The target was a DNA-binding transcriptional regulator of the MarR family, or possibly one domain of it.

Target sequence: MNETTVIGSTFEISQRILLMLNTLSDMQLDEHQIAAIDFISIYAADFNILDENLHGYGNYRFSEYPARKTLISNALKQLILCRYVTLAANSSGFTYAITDSGKAFIHKIHNNYAKEYAIAVKAVIGQFEGADFKDMYQEIIRIINLSTKEMTLNE

Starting minibinder, 91 residues: MKSIEELEKILFKLLQDLPEYKNGKNFKLVVDSSKSIISYEFRKLLKNKEDPDKLKKNVADNLFAAFEFDGLPPDEEAIYDALDEVVEELK

Computed backbone of the complex, before any changes:
Amino acid sequence: MNETTVIGSTFEISQRILLMLNTLSDMQLDEHQIAAIDFISIYAADFNILDENLHGYGNYRFSEYPARKTLISNALKQLILCRYVTLAANSSGFTYAITDSGKAFIHKIHNNYAKEYAIAVKAVIGQFEGADFKDMYQEIIRIINLSTKEMTLNE
Amino acid sequence: MKSIEELEKILFKLLQDLPEYKNGKNFKLVVDSSKSIISYEFRKLLKNKEDPDKLKKNVADNLFAAFEFDGLPPDEEAIYDALDEVVEELK
């Protein structure tokens, strides 16, 4: 039995990216926006956006934030190789979009995790108009700093 | 009735005992990579007191998608058999 949490598994992250891009199919999102939206969505209660955290309330849930960018990048590469996601180069850098085959794949998944993640993604975009990365990043850093102070004071 | 943690352990043990799981490294990785999602489904469906058969369907759909993502054929009958054992504990 695997006793460690499988954080950043290729399928788990790839599933979330597909759900996000399917939910936001009319938006052009870069890698940084995807990573920020994903982080806020799985911990939406910490950001006062929803009532519950999809990934719970572990004491060290934010210590992994720096590594998540690499995991998102690797998952995006895998999704492009599988033809579920397409890459576009433009004046603001690289953006990602779900393909028809990616939509067909993700529509096979019918569970509460998928539904709640899609709800969280929509709520995050409602809070951060235009998926503005600067605004999302500032809020992520604020929440991480508050969490770090709370842990230090309680120790 | 068994706790959510006990039911999760039972399910993963039944999945780990499958011949494909014991003999296939990729099969093990697919099952392990679904653990967080499966745990969420257990907690949500039990908290909401939903039909245990819905739990079976939701978890099966996710496992089948995970196998498809990695290009591996799932043993559908064996997966449903393992889920049926766990669902019996919920009734």

The target's site combined helical residues, including F11, E12, Q15, F105, N112 and Y113, with loops bearing S9, L54, Y84 and N111. The binder faced it with helices 3 and 4. All structures and binding changes described here were computed, not measured. Each mutant was made from, and compared with, the template, meaning the best design up to that point.

## Mutant 1: S33Y and N62S

Binder S33, in helix 3, hydrogen-bonded through backbone to target S9, and N62, in helix 4, bonded to target Q15. The sequence containing S33Y and N62S was predicted to bind more loosely. Y33 kept its bond and leaned on target S9 and F11, but S62 lost Q15, probably because serine was too short.

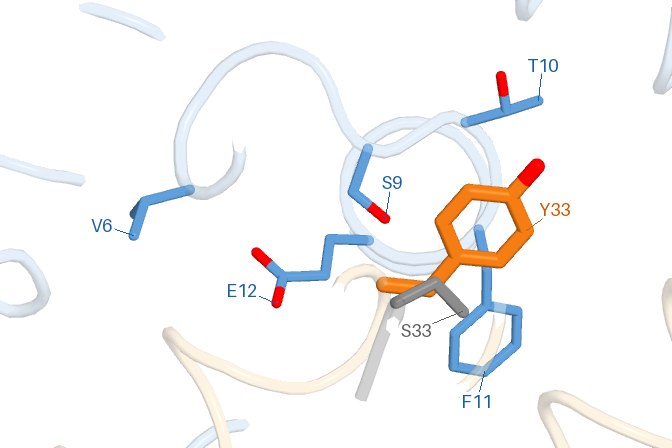
S33Y near target S9 and F11, with the old side chain gray, the new one orange and target residues blue. Dashes in these pictures mark polar contacts in a single prediction; the text counts only contacts that most of the models share.

## Mutant 2: S34V and E50S

Binder S34 grazed target F11, and loop residue E50 grazed target N112. With S34V and E50S, the binding prediction weakened relative to the template. V34 settled against F11, while S50 made no lasting contact and binder A65 left target F105. Neither swap could be blamed individually.

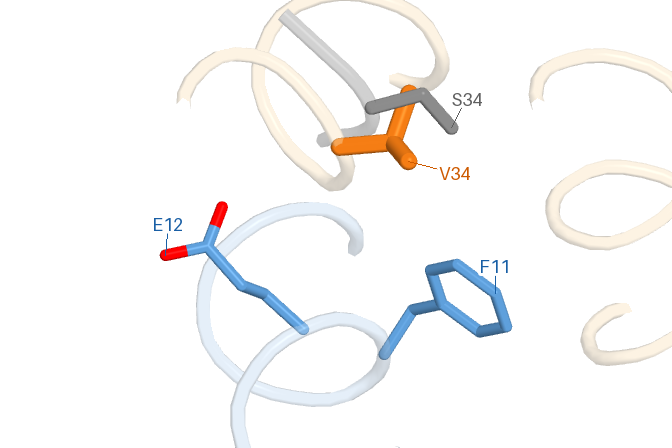
S34V beside target F11 and E12.

## Mutant 3: Y40L and K44L

In helix 3, binder Y40 lay against target L54, N112, Y113 and E116, and K44 against N112. Taken together, Y40L and K44L appeared neutral for predicted binding. L40 kept only Y113, but L44 spread over N112, Y113 and E116, perhaps compensating for the missing ring.

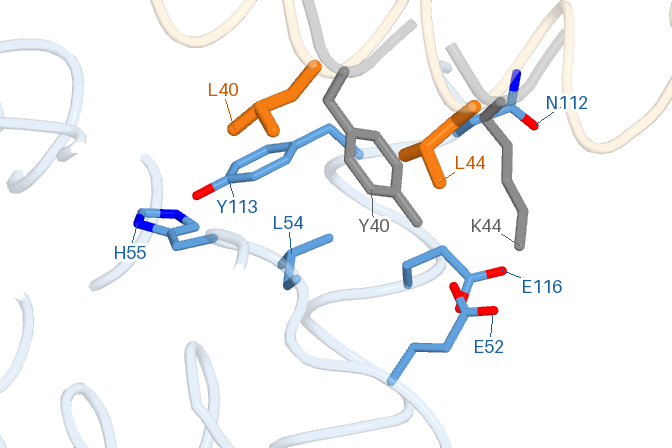
Y40L and K44L near target L54, N112, Y113 and E116.

## Mutant 4: E41A and A65E

Binder E41 hydrogen-bonded to target N112 and to the backbone of N112 and Y113, while A65 rested on target F105 and I109. The sequence containing E41A and A65E was predicted to bind far more loosely and could not be placed reliably. Deleting a hydrogen-bonding carboxylate or pushing a charge against nonpolar residues could each have been responsible.

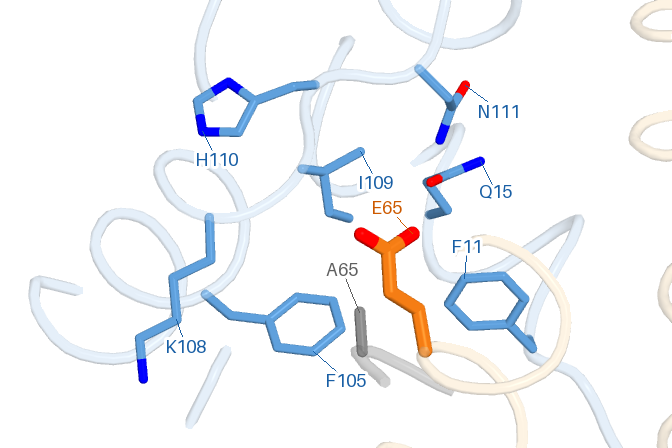
A65E near target F11, F105 and I109.

## Mutant 5: E41K and F69W

E41K reversed the charge of the binder's hydrogen-bonding glutamate. F69W enlarged a helix 4 ring nestled among target F11, S14, Q78, L79, Y84 and F105. Computed binding fell sharply relative to the template, leaving no trustworthy arrangement. Lysine cannot accept hydrogen bonds from backbone amides, and tryptophan may have overfilled the pocket.

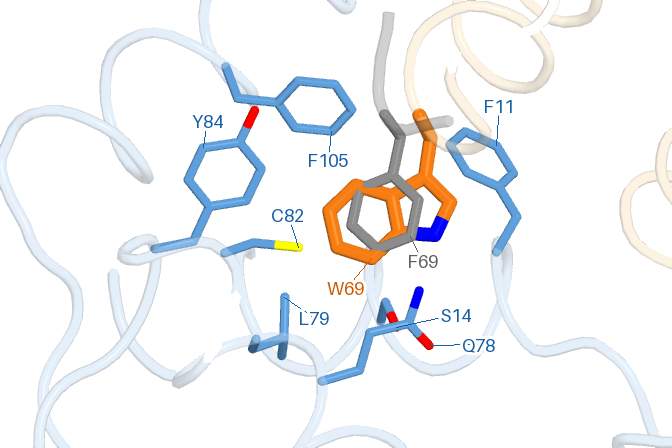
F69W among target F11, L79, Y84 and F105.

## Mutant 6: I37P and E41K

Binder I37 touched target E12 and Y113, one helical turn from E41 and its bonds to N112 and Y113. Together, I37P and E41K appeared to disfavor predicted binding strongly. The complex was uncertain. Proline may have distorted helix 3, compounding the loss of the carboxylate.

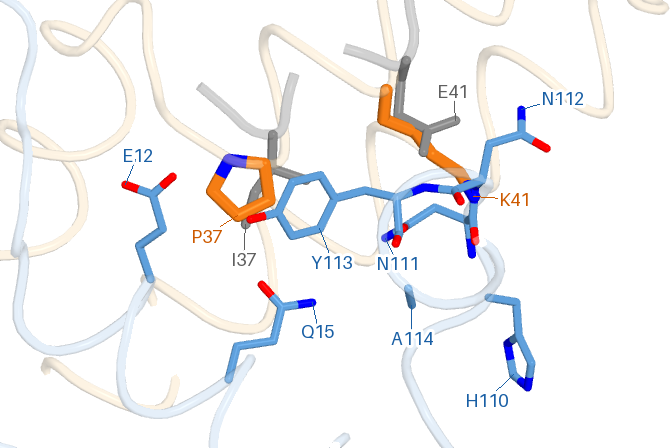
I37P and E41K, laid onto the earlier design's pose, near target E12, N112 and Y113.

## Mutant 7: L45K and E68P

Binder L45 brushed target N112, while E68 lay on target F105 and formed a salt bridge with K108. The sequence containing L45K and E68P was expected to bind far more loosely, and its position was unresolved. Proline removed the bridging charge and may have bent helix 4 beside F69, though L45K could have contributed.

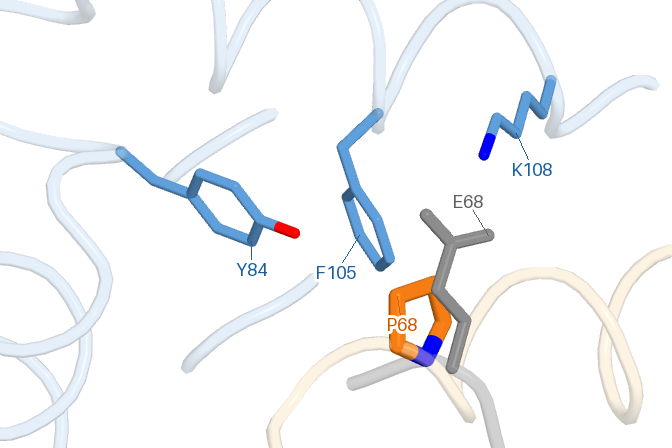
E68P near target Y84, F105 and K108.

## Mutant 8: D32S and E50P

Binder D32, in helix 3, had no stable partner, and E50 only skimmed target N112. With D32S and E50P, the binding prediction was essentially unchanged. Neither new residue engaged the target, suggesting that these positions were peripheral and that the loop could accommodate proline.

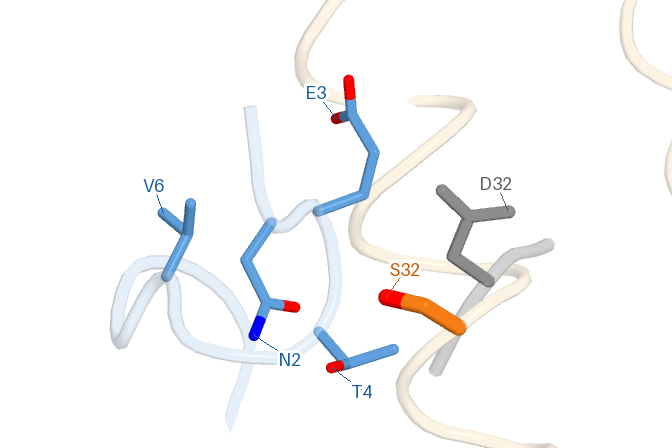
D32S near target N2, E3, T4 and V6.

## Mutant 9: S36Y and A66Y

Binder S36 lightly touched target V6 and E12, and A66 sat against target F11. In combination, S36Y and A66Y appeared to disfavor predicted binding strongly. Y36 gained E12 and H55, Y66 still met F11, and binder F69 lost target Q78. The contacts did not explain so large a drop, although crowding was possible.

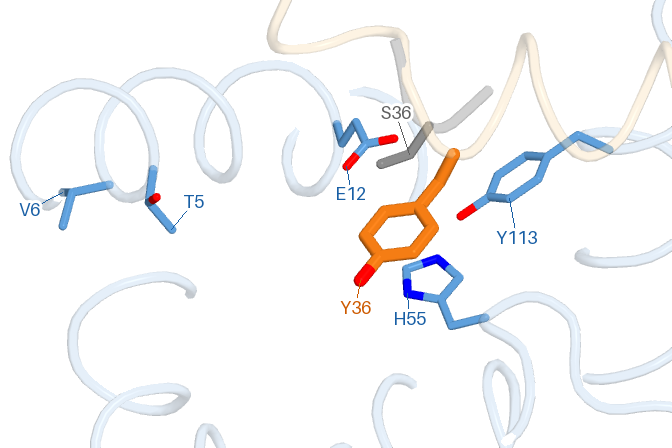
S36Y near target V6, E12 and H55.

## Mutant 10: E41Y and L45D

Binder E41 engaged target N111, N112 and Y113, with L45 at the edge of N112. The sequence containing E41Y and L45D was predicted to bind more loosely. Y41 bonded to N111 and the Y113 backbone, but D45 touched nothing consistently, and binder positions 41 and 44 both lost N112. Tyrosine seemed only a partial substitute for glutamate.

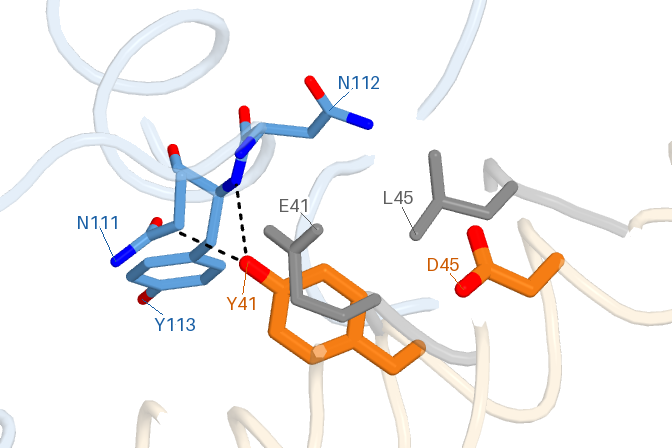
E41Y and L45D near target N111, N112 and Y113.

## Mutant 11: E68D and F69A

Binder E68 met target F105 and K108, and F69 filled the neighboring pocket. With E68D and F69A, computed binding weakened relative to the template. D68 kept the salt bridge but left F105. A69 touched target I7, Y84 and F105 but lost F11, S14, Q78 and L79, probably leaving the pocket underfilled.

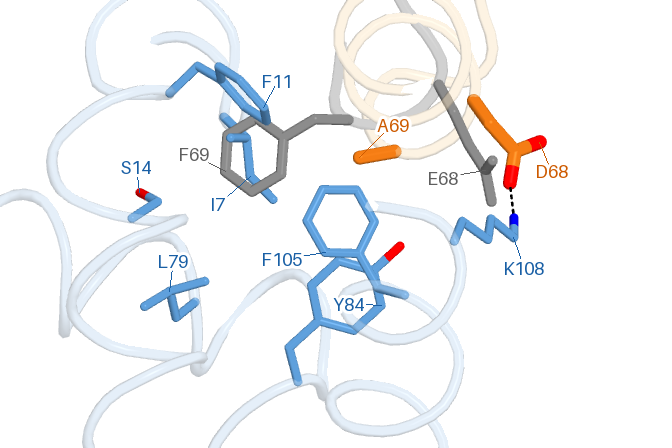
E68D and F69A near target F11, Y84, F105 and K108.

## Mutant 12: D61Q and N62E

In helix 4, binder D61 grazed target K108, and N62 hydrogen-bonded to target Q15. Taken together, D61Q and N62E appeared to favor predicted binding strongly, and this mutant became the template. Q61 bonded to the backbone of target H110, while E62 kept Q15 and added N111. Each side chain was one carbon longer, which plausibly brought the target loop within reach, but their contributions were not separated.

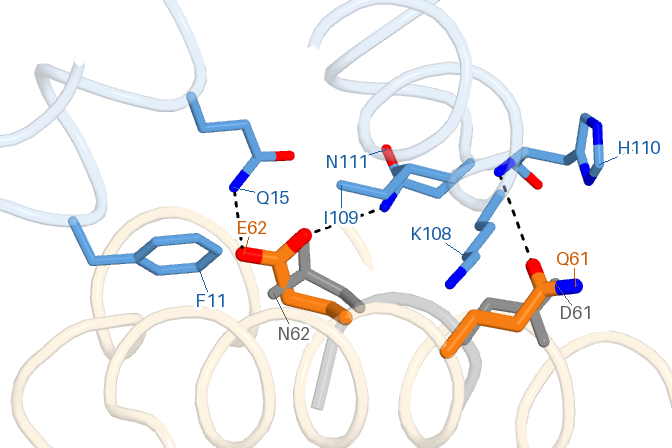
D61Q and N62E near target Q15, H110 and N111.

## Mutant 13: D32S and S33L

In the new template, binder D32 remained unpaired and S33 skimmed target F11 and E12. The sequence containing D32S and S33L was predicted to bind more loosely. L33 reached target I7, G8 and S9, but binder S34 lost F11, and Y40 and K44 lost polar links to target E116. Leucine may have shifted helix 3.

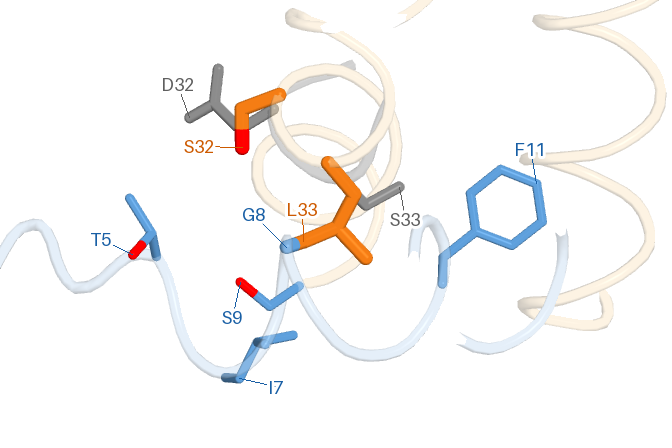
D32S and S33L near target I7, G8 and S9.

## Mutant 14: S33L and S34T

Binder S33 only brushed target F11 and E12, whereas S34 rested on F11. With S33L and S34T, the binding prediction again weakened. Both new residues touched F11, so the contacts offered no clear cause. Every mutant with a larger residue at 33 had lost ground, hinting that this position suited a small one.

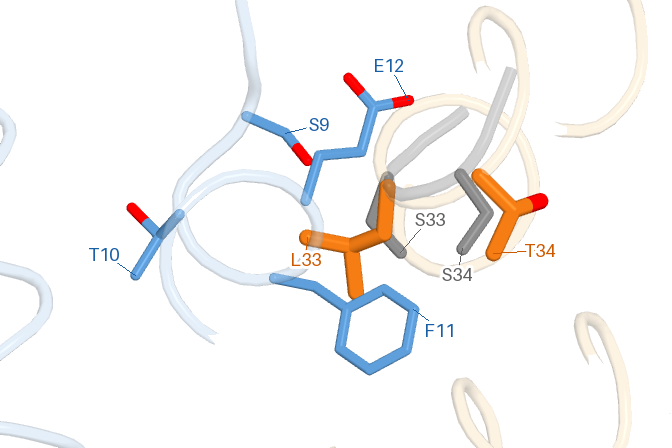
S33L and S34T near target S9, F11 and E12.

## Mutant 15: S34T and I37A

Binder S34 lay on target F11, and I37 on target E12 and Y113. Together, S34T and I37A appeared to favor predicted binding, and both were carried forward in a new template. T34 kept F11, while A37 retained only Y113. Binder S36 now engaged target E12 and H55, and R43 bonded to the backbone of target L54, although polar links to E116 lapsed. Less bulk at 37 may have let helix 3 reseat, but neither swap was tested alone.

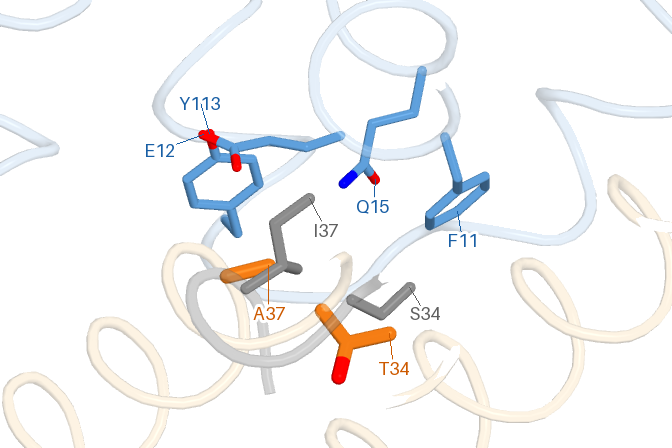
S34T and I37A near target F11, E12 and Y113.

## Mutant 16: T34V and F69L

Binder T34 and F69 both touched target F11, the latter from within its pocket. The sequence containing T34V and F69L was predicted to bind far more loosely, with no dependable placement. Leucine may have fitted poorly among the aromatic walls. However, the smaller alanine had appeared in a milder loss, and valine at 34 had also accompanied a decline before.

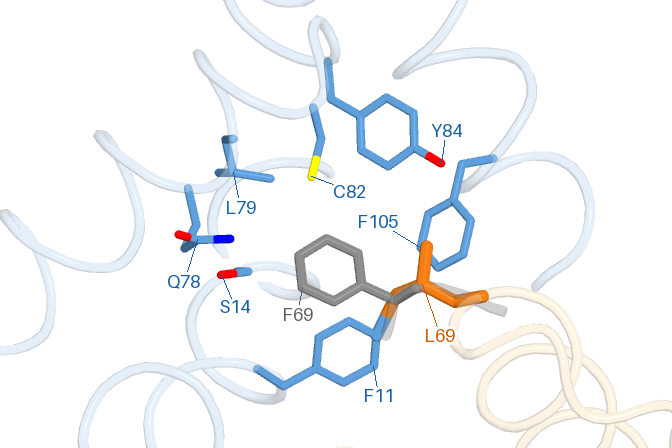
F69L among target F11, L79, Y84 and F105.

## Mutant 17: S36H and K57E

Binder S36 hydrogen-bonded to target E12 and touched H55, while K57, in helix 4, had no regular partner. With S36H and K57E, computed binding stayed about level with the template. H36 preserved both contacts and E57 remained unengaged, so histidine apparently did the same job as serine.

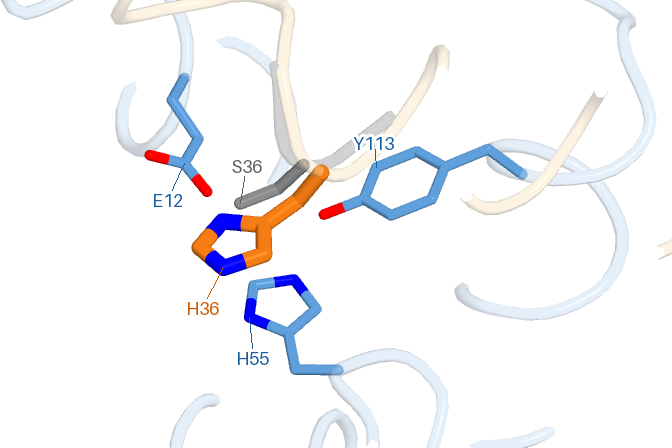
S36H near target E12, H55 and Y113.

## Mutant 18: N26E and S36H

Binder N26, in helix 3, made no sustained target contact, while S36 met target E12 and H55. Together, N26E and S36H appeared neutral for predicted binding. E26 found no partner and H36 again bonded to E12, supporting the view that position 36 tolerated either polar residue.

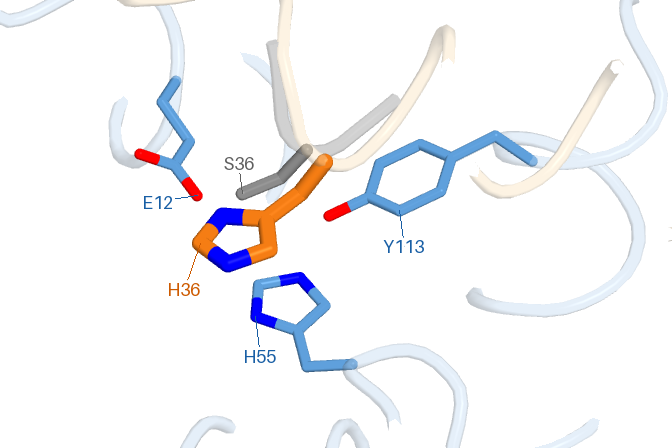
S36H beside target E12 and H55.

## What the predictions favored

The best design was mutant 15, which carried S34T, I37A, D61Q and N62E. Its modelled interface was confident, and its predicted binding was far better than that of the start.

Final sequence: MKSIEELEKILFKLLQDLPEYKNGKNFKLVVDSTKSAISYEFRKLLKNKEDPDKLKKNVAQELFAAFEFDGLPPDEEAIYDALDEVVEELK

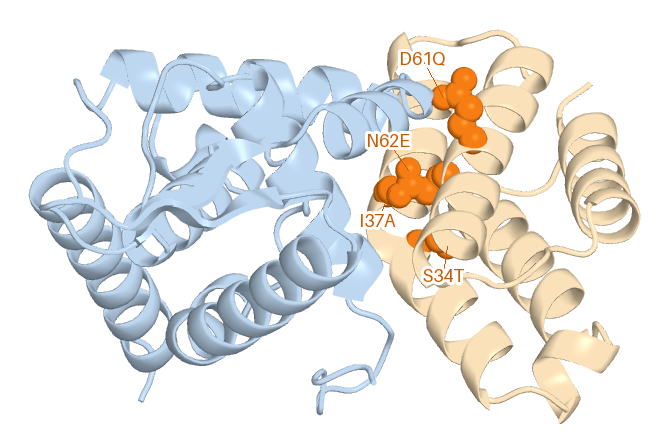
The final complex, with the target pale blue, the binder pale orange and side chains differing from the start as orange spheres.

Because swaps came in pairs, preferences at single positions remained inferences. On helix 4, the predictions favored phenylalanine at 69 in the pocket lined by target F11, L79, Y84 and F105, with small alanines at 65 and 66 and an acid at 68 facing target K108. Long polar side chains, Q61 and E62, suited target Q15, H110 and N111.

On helix 3, they favored glutamate at 41 for target N112 and the Y113 backbone, threonine at 34 paired with alanine at 37, and serine or histidine at 36 for target E12. Binder Y40 and K44 covered the surface around target N112, though a leucine pair served about equally, while R43 and K47 paired with target E52.

The changes to avoid, on these predictions, were replacing E41 or F69, adding bulk at 33, putting valine at 34, a charge at 65 or tyrosines at 36 and 66, and placing proline within either contact helix.